# Fitting an antibody to a charged face of a ribosome-associated protein

How does a binder grip a surface that is rich in charge but has only small greasy patches? This site on a ribosome-associated protein from Actinomycetes mixes basic and acidic side chains with exposed loop backbone. Every polar group that a binder covers gives up water and needs a well-placed partner in return.

The target sequence is: MRTVDLRPGEDSIRLGQLLKLVDAVPTGAQVKDVLVSGAVTVNGEPEERRGRQLRSGDVVSVEGHEDVRVR

The starting antibody Fv, with its heavy and light variable domains, is: VH: EVQLQQSGTVLARPGASVKMSCEASGYDFTYSVMHWLKKRPGQGLEWIGTIIVSVDVTSYNQRFKGKAKLTAVTSTSTAYMELSSLTNEDSAVYYCTREPDDEDDEEEEAYWGQGTTLTVSS VL: DIQMTQTTSSLSASLGDRVTISCRASQDIGNDVTWYQQKPDGTVKLLIYYADNLHSGVPSRFSGSGSGTDYSLTISNLEQEDVANYFCQQDTKFRLTFGGGTKLEIK

Backbone model:
Amino acid sequence: MRTVDLRPGEDSIRLGQLLKLVDAVPTGAQVKDVLVSGAVTVNGEPEERRGRQLRSGDVVSVEGHEDVRVR
Amino acid sequence: EVQLQQSGTVLARPGASVKMSCEASGYDFTYSVMHWLKKRPGQGLEWIGTIIVSVDVTSYNQRFKGKAKLTAVTSTSTAYMELSSLTNEDSAVYYCTREPDDEDDEEEEAYWGQGTTLTVSS
Amino acid sequence: DIQMTQTTSSLSASLGDRVTISCRASQDIGNDVTWYQQKPDGTVKLLIYYADNLHSGVPSRFSGSGSGTDYSLTISNLEQEDVANYFCQQDTKFRLTFGGGTKLEIK
């Protein structure tokens, strides 16, 4: 399980930014396609919104990629 | 209204360091992705680096590693770039820019700061 | 790094013309192309993002197209206010590169 640490005092990162950061998608333009394909879950639930806020403890799963925990 | 207000013109000597600022207003800076660019006369724009504010992650152009350091202070909504070991080649206009957000597509949004001119001379 | 090439550095056209400015990437960039307009006074405006999405408030005579490595900005029905430098940008994995720009003049 890979981890992404929020800046101390910050409460979230947007899903689209996280996917690009962890190299699950190379560009912002591809984020929407990946999300609508059903390849992404947050805490086991499908998520299609690139603006979904991810908080400490959230787990993101992407098909073909290592799971990511926000802390 | 979104604004990126950059710090004023800097005159510096070779070997010195300078820290310039980019103060953001009108949007939530904590979710910002900020880029820094260099523009010299007669040359194209060069990307220096990027900071993802929410996670404090930076990415640098290899040509600027060791030259530039990017930081951000969320309490003042301000991004910073420090340039060290200045030479005449560092004389340029430097811009901060923010990544467009397709959920925040408002008319007249400012995506670029006005630029900071750095002149390095002996 | 990904190179962005605009082979036309300047363009001269007449009012009412249709012009196309090309931008080529050294590899597939997944449509993550942004087009900017830099006016003579130095101000920079976002025109097109993600290759073909018109930014809010930008006149509909501007359009973007392309995929893979080849991208274009088209300006229809040229107006005097379109005198500017136009440049493309790509962003792959938060690493940016820019085209060299195309200066548009009205003759």

Nothing here is measured in a lab: the structures are predicted, and each effect is judged by how a model rates the interface. Numbering runs sequentially along each chain, without a standard antibody scheme. Binder residues are labelled heavy or light. Each variant is made from, and compared with, the best design so far, called the template.

## The target's Arg7–Arg14 stretch and Leu21

Glutamine in place of heavy Ser54 is expected to hurt binding. In the template, this CDR-H2 serine makes a backbone-to-backbone hydrogen bond with target Arg7. The variant has no reliable predicted pose, so its contacts are unknown. Backbones must come close to pair, and a long side chain may not fit beside them. The serine stays.

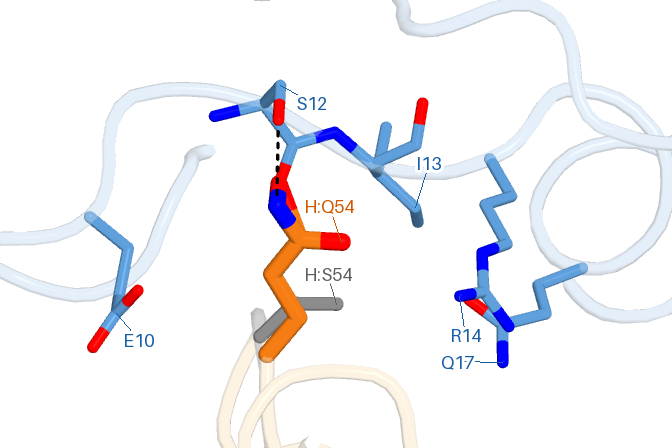
Glutamine in place of heavy Ser54 near target Ser12, Ile13 and Arg14, with the old side chain gray, the new one orange and target residues blue. Each close-up shows one of several predicted models, with close polar atoms joined by dashes; only those that persist from model to model count as bonds in the text.

The next variant puts serine in place of heavy Thr30 and phenylalanine in place of heavy Tyr31, and is predicted to boost binding. In CDR-H1, the threonine rests against target Glu10, whereas the serine hydrogen-bonds to it. The phenylalanine gives up the tyrosine's hydrogen bonds to target Ser12 and Gln53, but lies against both and against Arg14, keeping a backbone hydrogen bond to Gln17. The ring may matter more than its hydroxyl, though neither edit can be credited alone. Both enter the template.

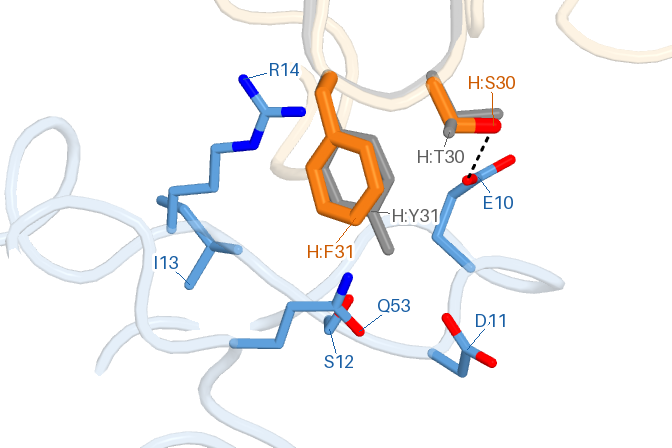
Serine in place of heavy Thr30 and phenylalanine in place of heavy Tyr31, with target Glu10, Ser12, Arg14 and Gln53.

With leucine in place of heavy Val57 and methionine in place of light Phe94, the antibody is much less likely to bind, by the model. The original residues both touch target Leu21, and the phenylalanine also lies along Lys20. The model cannot place the variant with confidence. Both replacements are hydrophobic, which suggests that shape matters here as well as greasiness. Neither is kept.

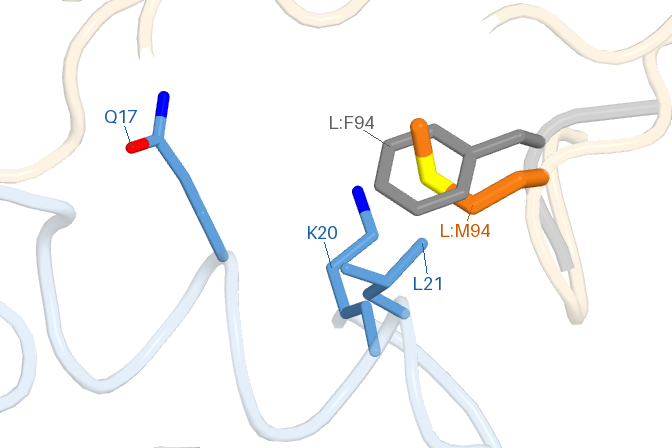
Methionine in place of light Phe94, beside target Gln17, Lys20 and Leu21.

## From target Asp23 to Gln30

Phenylalanine in place of light Gly30 is expected to help greatly. The CDR-L1 glycine offers only a backbone hydrogen bond to target Thr27. Phenylalanine retains it, adds another to Gln30, and settles against target Pro26, Thr27 and Gln30. Nearby, light Asp32 gains a hydrogen bond to the backbone of target Ala29, while light Lys93 loses its backbone bond to Pro26. The ring probably pays off by covering surface that glycine leaves bare, and proline is a good partner for an aromatic face. This variant becomes the template.

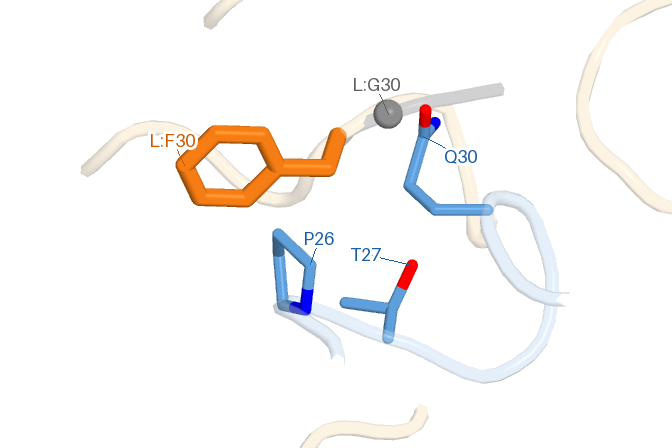
Phenylalanine in place of light Gly30, with target Pro26, Thr27 and Gln30.

Asparagine in place of light Lys93 is predicted to diminish binding sharply. The CDR-L3 lysine touches target Asp23 and forms a salt bridge with it, and no dependable pose emerges for the variant. Asparagine is shorter and neutral, so lost reach, lost charge or both could be responsible. The template keeps its lysine.

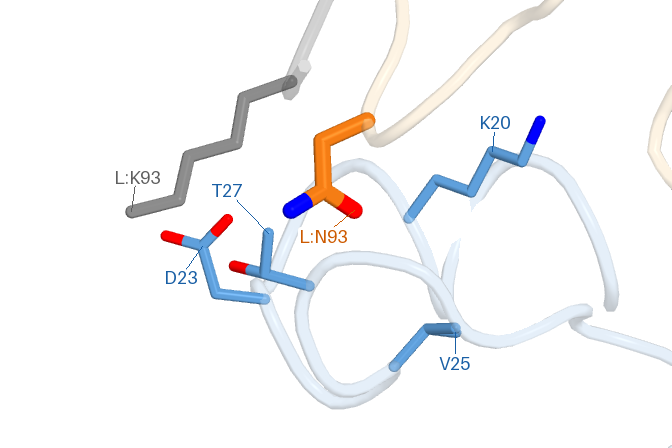
Asparagine in place of light Lys93, near target Lys20, Asp23, Val25 and Thr27.

## Around target Arg14 and Lys20

Glutamate in place of heavy Asp101 makes binding far less likely, by the model. Either acid at this CDR-H3 position forms a salt bridge with target Arg14. Elsewhere, heavy Val33 gains contact with target Gln17, but heavy Phe31 loses touch with Ile13, and light Asp32 loses its bond to the Ala29 backbone. The extra methylene may shift the fit, although these small changes do not fully explain so large a drop. Aspartate is retained.

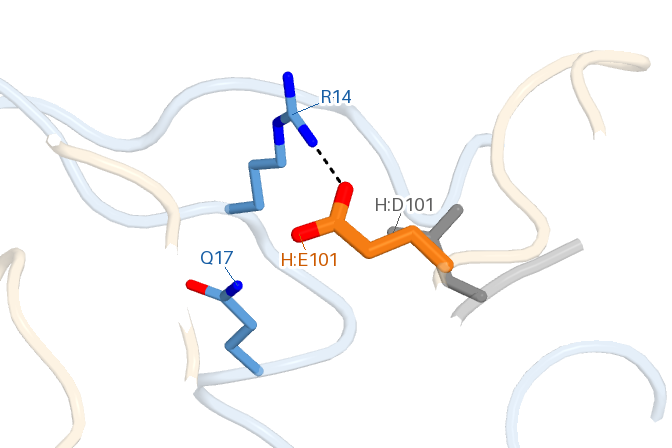
Glutamate in place of heavy Asp101, with target Arg14 and Gln17.

Leucine in place of heavy Val57, this time with valine in place of light Phe94, is expected to hurt badly. The antibody leaves its contacts with target Lys20 and Leu21 for a different pose, in which the new valine meets target Lys32 and Val36 and the leucine only grazes Asp33. Perhaps the original patch no longer holds without the large ring. Since the leucine appears in both variants that disturb this patch, it could equally be the cause. The template is unchanged.

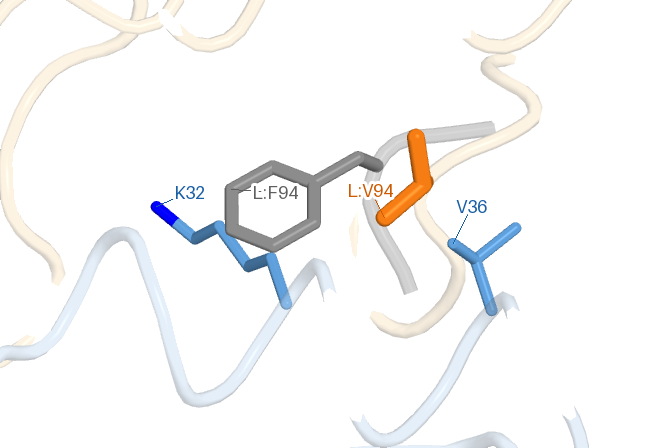
Valine in place of light Phe94 near target Lys32 and Val36, with the old binder laid onto the new pose.

## The heavy loops, from target Ile13 to Arg50

A variant with alanine in place of heavy Ser54 and proline in place of heavy Asp102 is more likely to bind, by the model. Like the serine, alanine pairs its backbone with target Arg7 and touches Ile13. A methyl group suits that nonpolar neighbour and, unlike glutamine, needs little room. Proline trades a salt bridge with target Arg50 for simple packing against it, and may stiffen CDR-H3. Light Thr92 also picks up contact with target Thr27. The edits cannot be separated, but this salt bridge appears dispensable. Both carry forward.

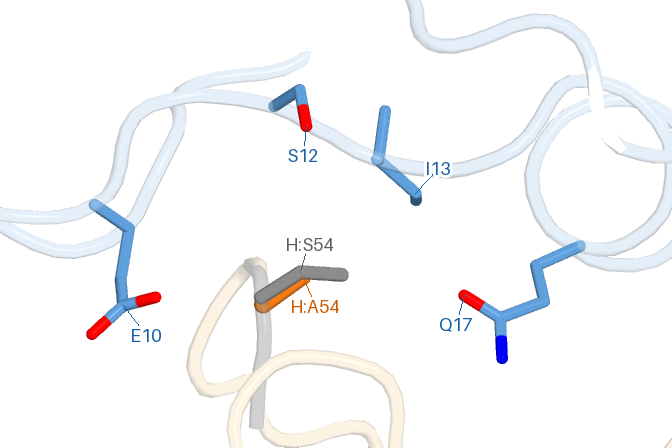
Alanine in place of heavy Ser54, near target Glu10, Ser12, Ile13 and Gln17.

Lysine in place of heavy Val55, together with aspartate in place of heavy Glu103, is predicted to diminish binding severely. The valine nestles among target Val4, Leu6 and Ile13, while the glutamate lies against Arg50 and Gly51. The variant yields no trustworthy pose. Pushing a charge into a hydrophobic cluster is a plausible cause, but the shortened acid may contribute. Both edits are dropped.

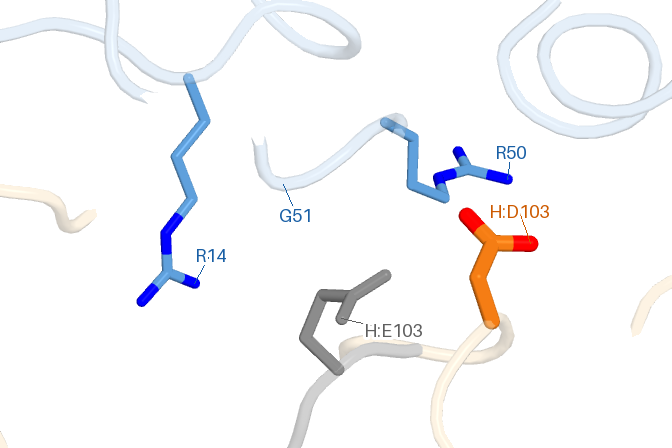
Aspartate in place of heavy Glu103 near target Arg14, Arg50 and Gly51, with the variant laid onto the template's pose.

Arginine in place of heavy Phe31 and lysine in place of heavy Glu103 are together expected to hurt. The arginine replaces ring packing on target Ser12 and Gln53 with salt bridges to Glu10 and Asp11 and a hydrogen bond to the Ser12 backbone. Heavy Asp28 also gains a salt bridge to target Arg14. However, the lysine touches Gly51 without reaching Arg50, and light Phe30 loses its backbone bond to Thr27. Positive charges near the target's arginines may cost more than the new pairs repay. The template stands.

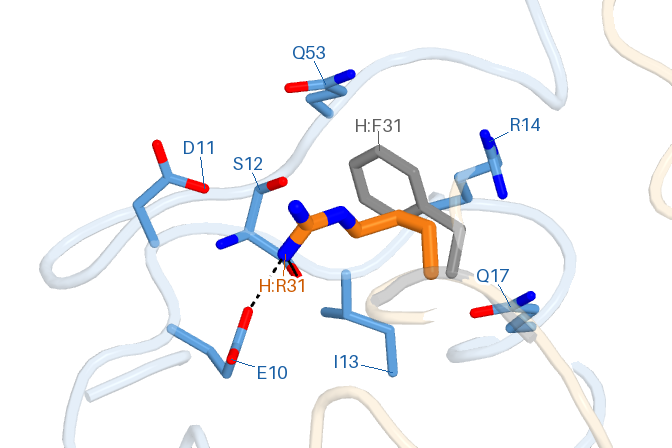
Arginine in place of heavy Phe31, among target Glu10, Asp11, Ser12, Arg14 and Gln53.

Tyrosine in place of heavy Ser30, paired with leucine in place of light Phe94, leaves the antibody far less likely to bind, by the model. The edits remove the serine that hydrogen-bonds to target Glu10 and the ring that covers Lys20 and Leu21, and the resulting pose is too uncertain to read. Every replacement of light Phe94 so far accompanies a large drop, which suggests the ring matters, but each comes with a second edit. Neither change is adopted.

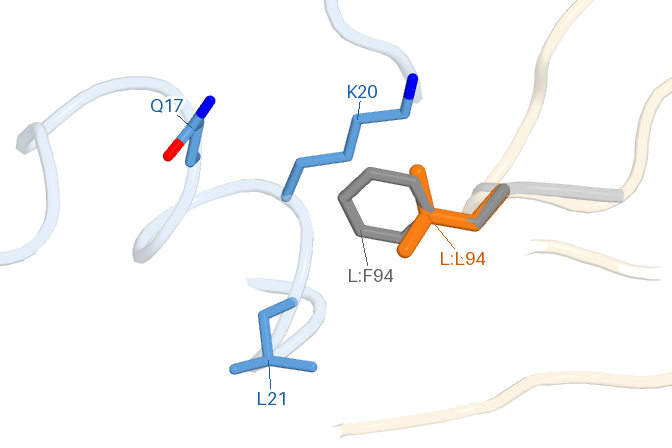
Leucine in place of light Phe94 near target Gln17, Lys20 and Leu21, with the variant laid onto the template's pose.

## Target Gly28, Ala29 and the flanking charges

Phenylalanine in place of light Tyr50 leaves predicted binding essentially unchanged. Either ring at this CDR-L2 position sits against target Gly28, Ala29 and Arg50. The hydrogen bond to Arg50 disappears with the hydroxyl, and light Thr92 loses contact with Thr27. That bond seems to add little, perhaps because water can replace it. The template keeps tyrosine.

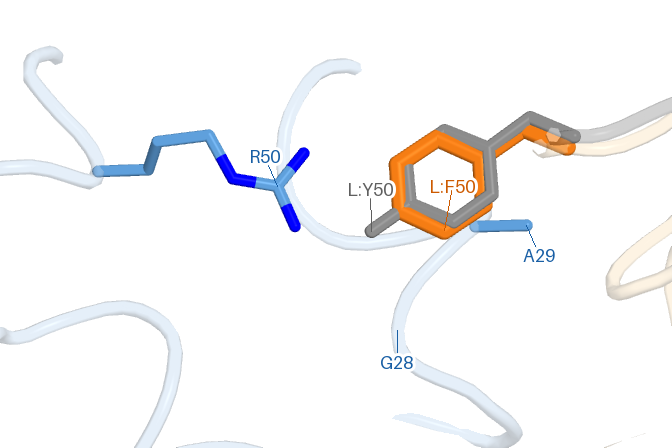
Phenylalanine in place of light Tyr50, with target Gly28, Ala29 and Arg50.

Lysine in place of light Asp32 is expected to do serious harm to binding. The aspartate touches target Thr27 and Ala29 and hydrogen-bonds to the backbone of Gly28 and Ala29. These last two residues begin a helix, where free backbone NH groups typically welcome a carboxylate. Lysine cannot accept such bonds, which may be why the model finds no convincing pose. Aspartate remains.

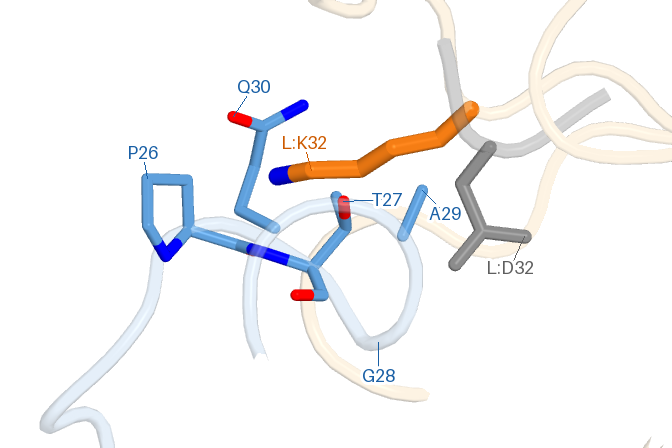
Lysine in place of light Asp32 beside target Thr27, Gly28 and Ala29, with the variant laid onto the template's pose.

The combination of arginine in place of heavy Glu99 and alanine in place of heavy Pro102 is predicted to diminish binding steeply. The glutamate forms a salt bridge with target Lys20, and the proline leans on Arg50. No reliable pose is available for the variant. Arginine would confront Lys20 with a like charge, and alanine may loosen the loop, but their shares are unknown. Both are set aside.

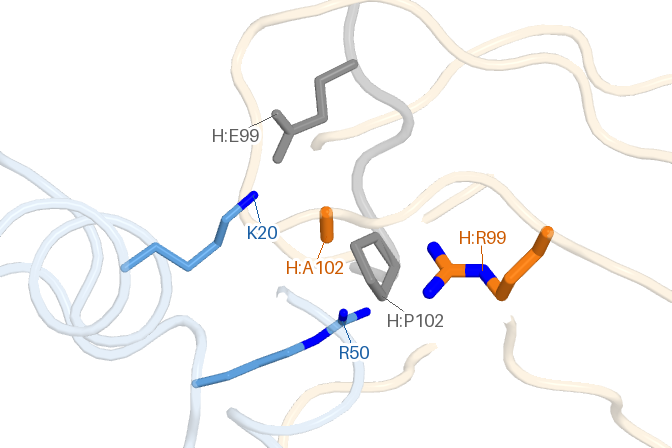
Arginine in place of heavy Glu99 and alanine in place of heavy Pro102, with target Lys20 and Arg50.

Tyrosine in place of heavy Phe31, with glutamate in place of light Asp32, is expected to hurt considerably. The tyrosine keeps the ring's contacts and restores hydrogen bonds to target Ser12 and Gln53. The glutamate still touches Thr27 and bonds to the Ala29 backbone, but loses the Gly28 bond and the packing on Ala29. The longer acid may fit this helix end poorly. Tyrosine could share the blame, since its earlier removal is part of a predicted gain. The template stays as it is.

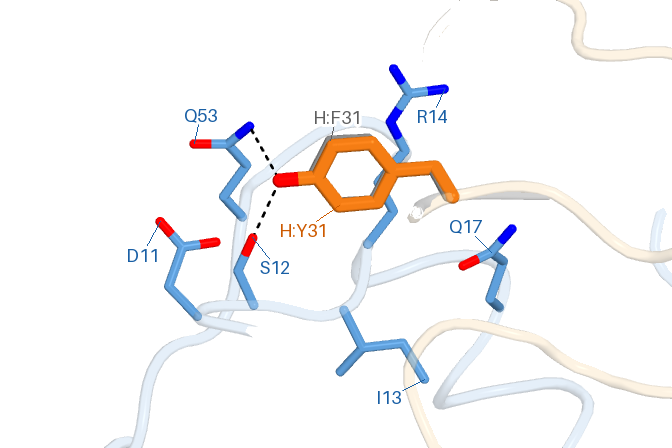
Tyrosine in place of heavy Phe31, with target Ser12, Arg14, Gln17 and Gln53.

## The whole interface

The best design overall is the template carrying heavy Ser30, Phe31, Ala54 and Pro102, plus light Phe30. Its modelled interface is confident, and it is predicted to be far more likely to bind than the starting antibody.

Its sequence is: VH: EVQLQQSGTVLARPGASVKMSCEASGYDFSFSVMHWLKKRPGQGLEWIGTIIVAVDVTSYNQRFKGKAKLTAVTSTSTAYMELSSLTNEDSAVYYCTREPDPEDDEEEEAYWGQGTTLTVSS VL: DIQMTQTTSSLSASLGDRVTISCRASQDIFNDVTWYQQKPDGTVKLLIYYADNLHSGVPSRFSGSGSGTDYSLTISNLEQEDVANYFCQQDTKFRLTFGGGTKLEIK

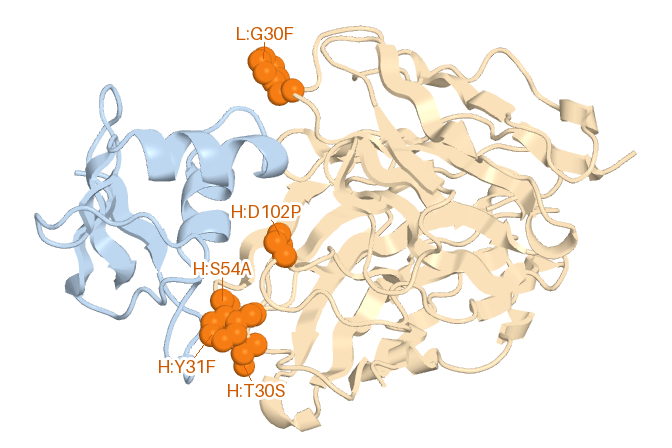
The final complex, with the target pale blue, the binder pale orange and side chains that differ from the start as orange spheres.

The predictions favor aromatic rings over the target's loops and helix ends. The clearest case is light Phe30 on target Pro26, Thr27 and Gln30. Heavy Phe31 and light Phe94 look worth keeping, though the evidence comes from paired edits, and light position 50 accepts tyrosine or phenylalanine. Compact side chains suit CDR-H2: heavy Ala54 beside the target's Arg7 backbone, heavy Val55 in the hydrophobic cluster and heavy Val57 on Leu21. Heavy Ser30 supplies a small polar partner for target Glu10, and heavy Pro102 a nonpolar one for Arg50.

They also favor charged groups of a particular length: heavy Asp101 for target Arg14, light Asp32 for the Gly28–Ala29 backbone and light Lys93 beside Asp23. Acids at heavy 99 and light 91 pair with target Lys20, and heavy Glu103 lies against Arg50. The changes to avoid, by these predictions, are reversing or lengthening the interface acids tested here, crowding heavy position 54, putting charge into the hydrophobic cluster, and trading a well-seated ring for extra salt bridges.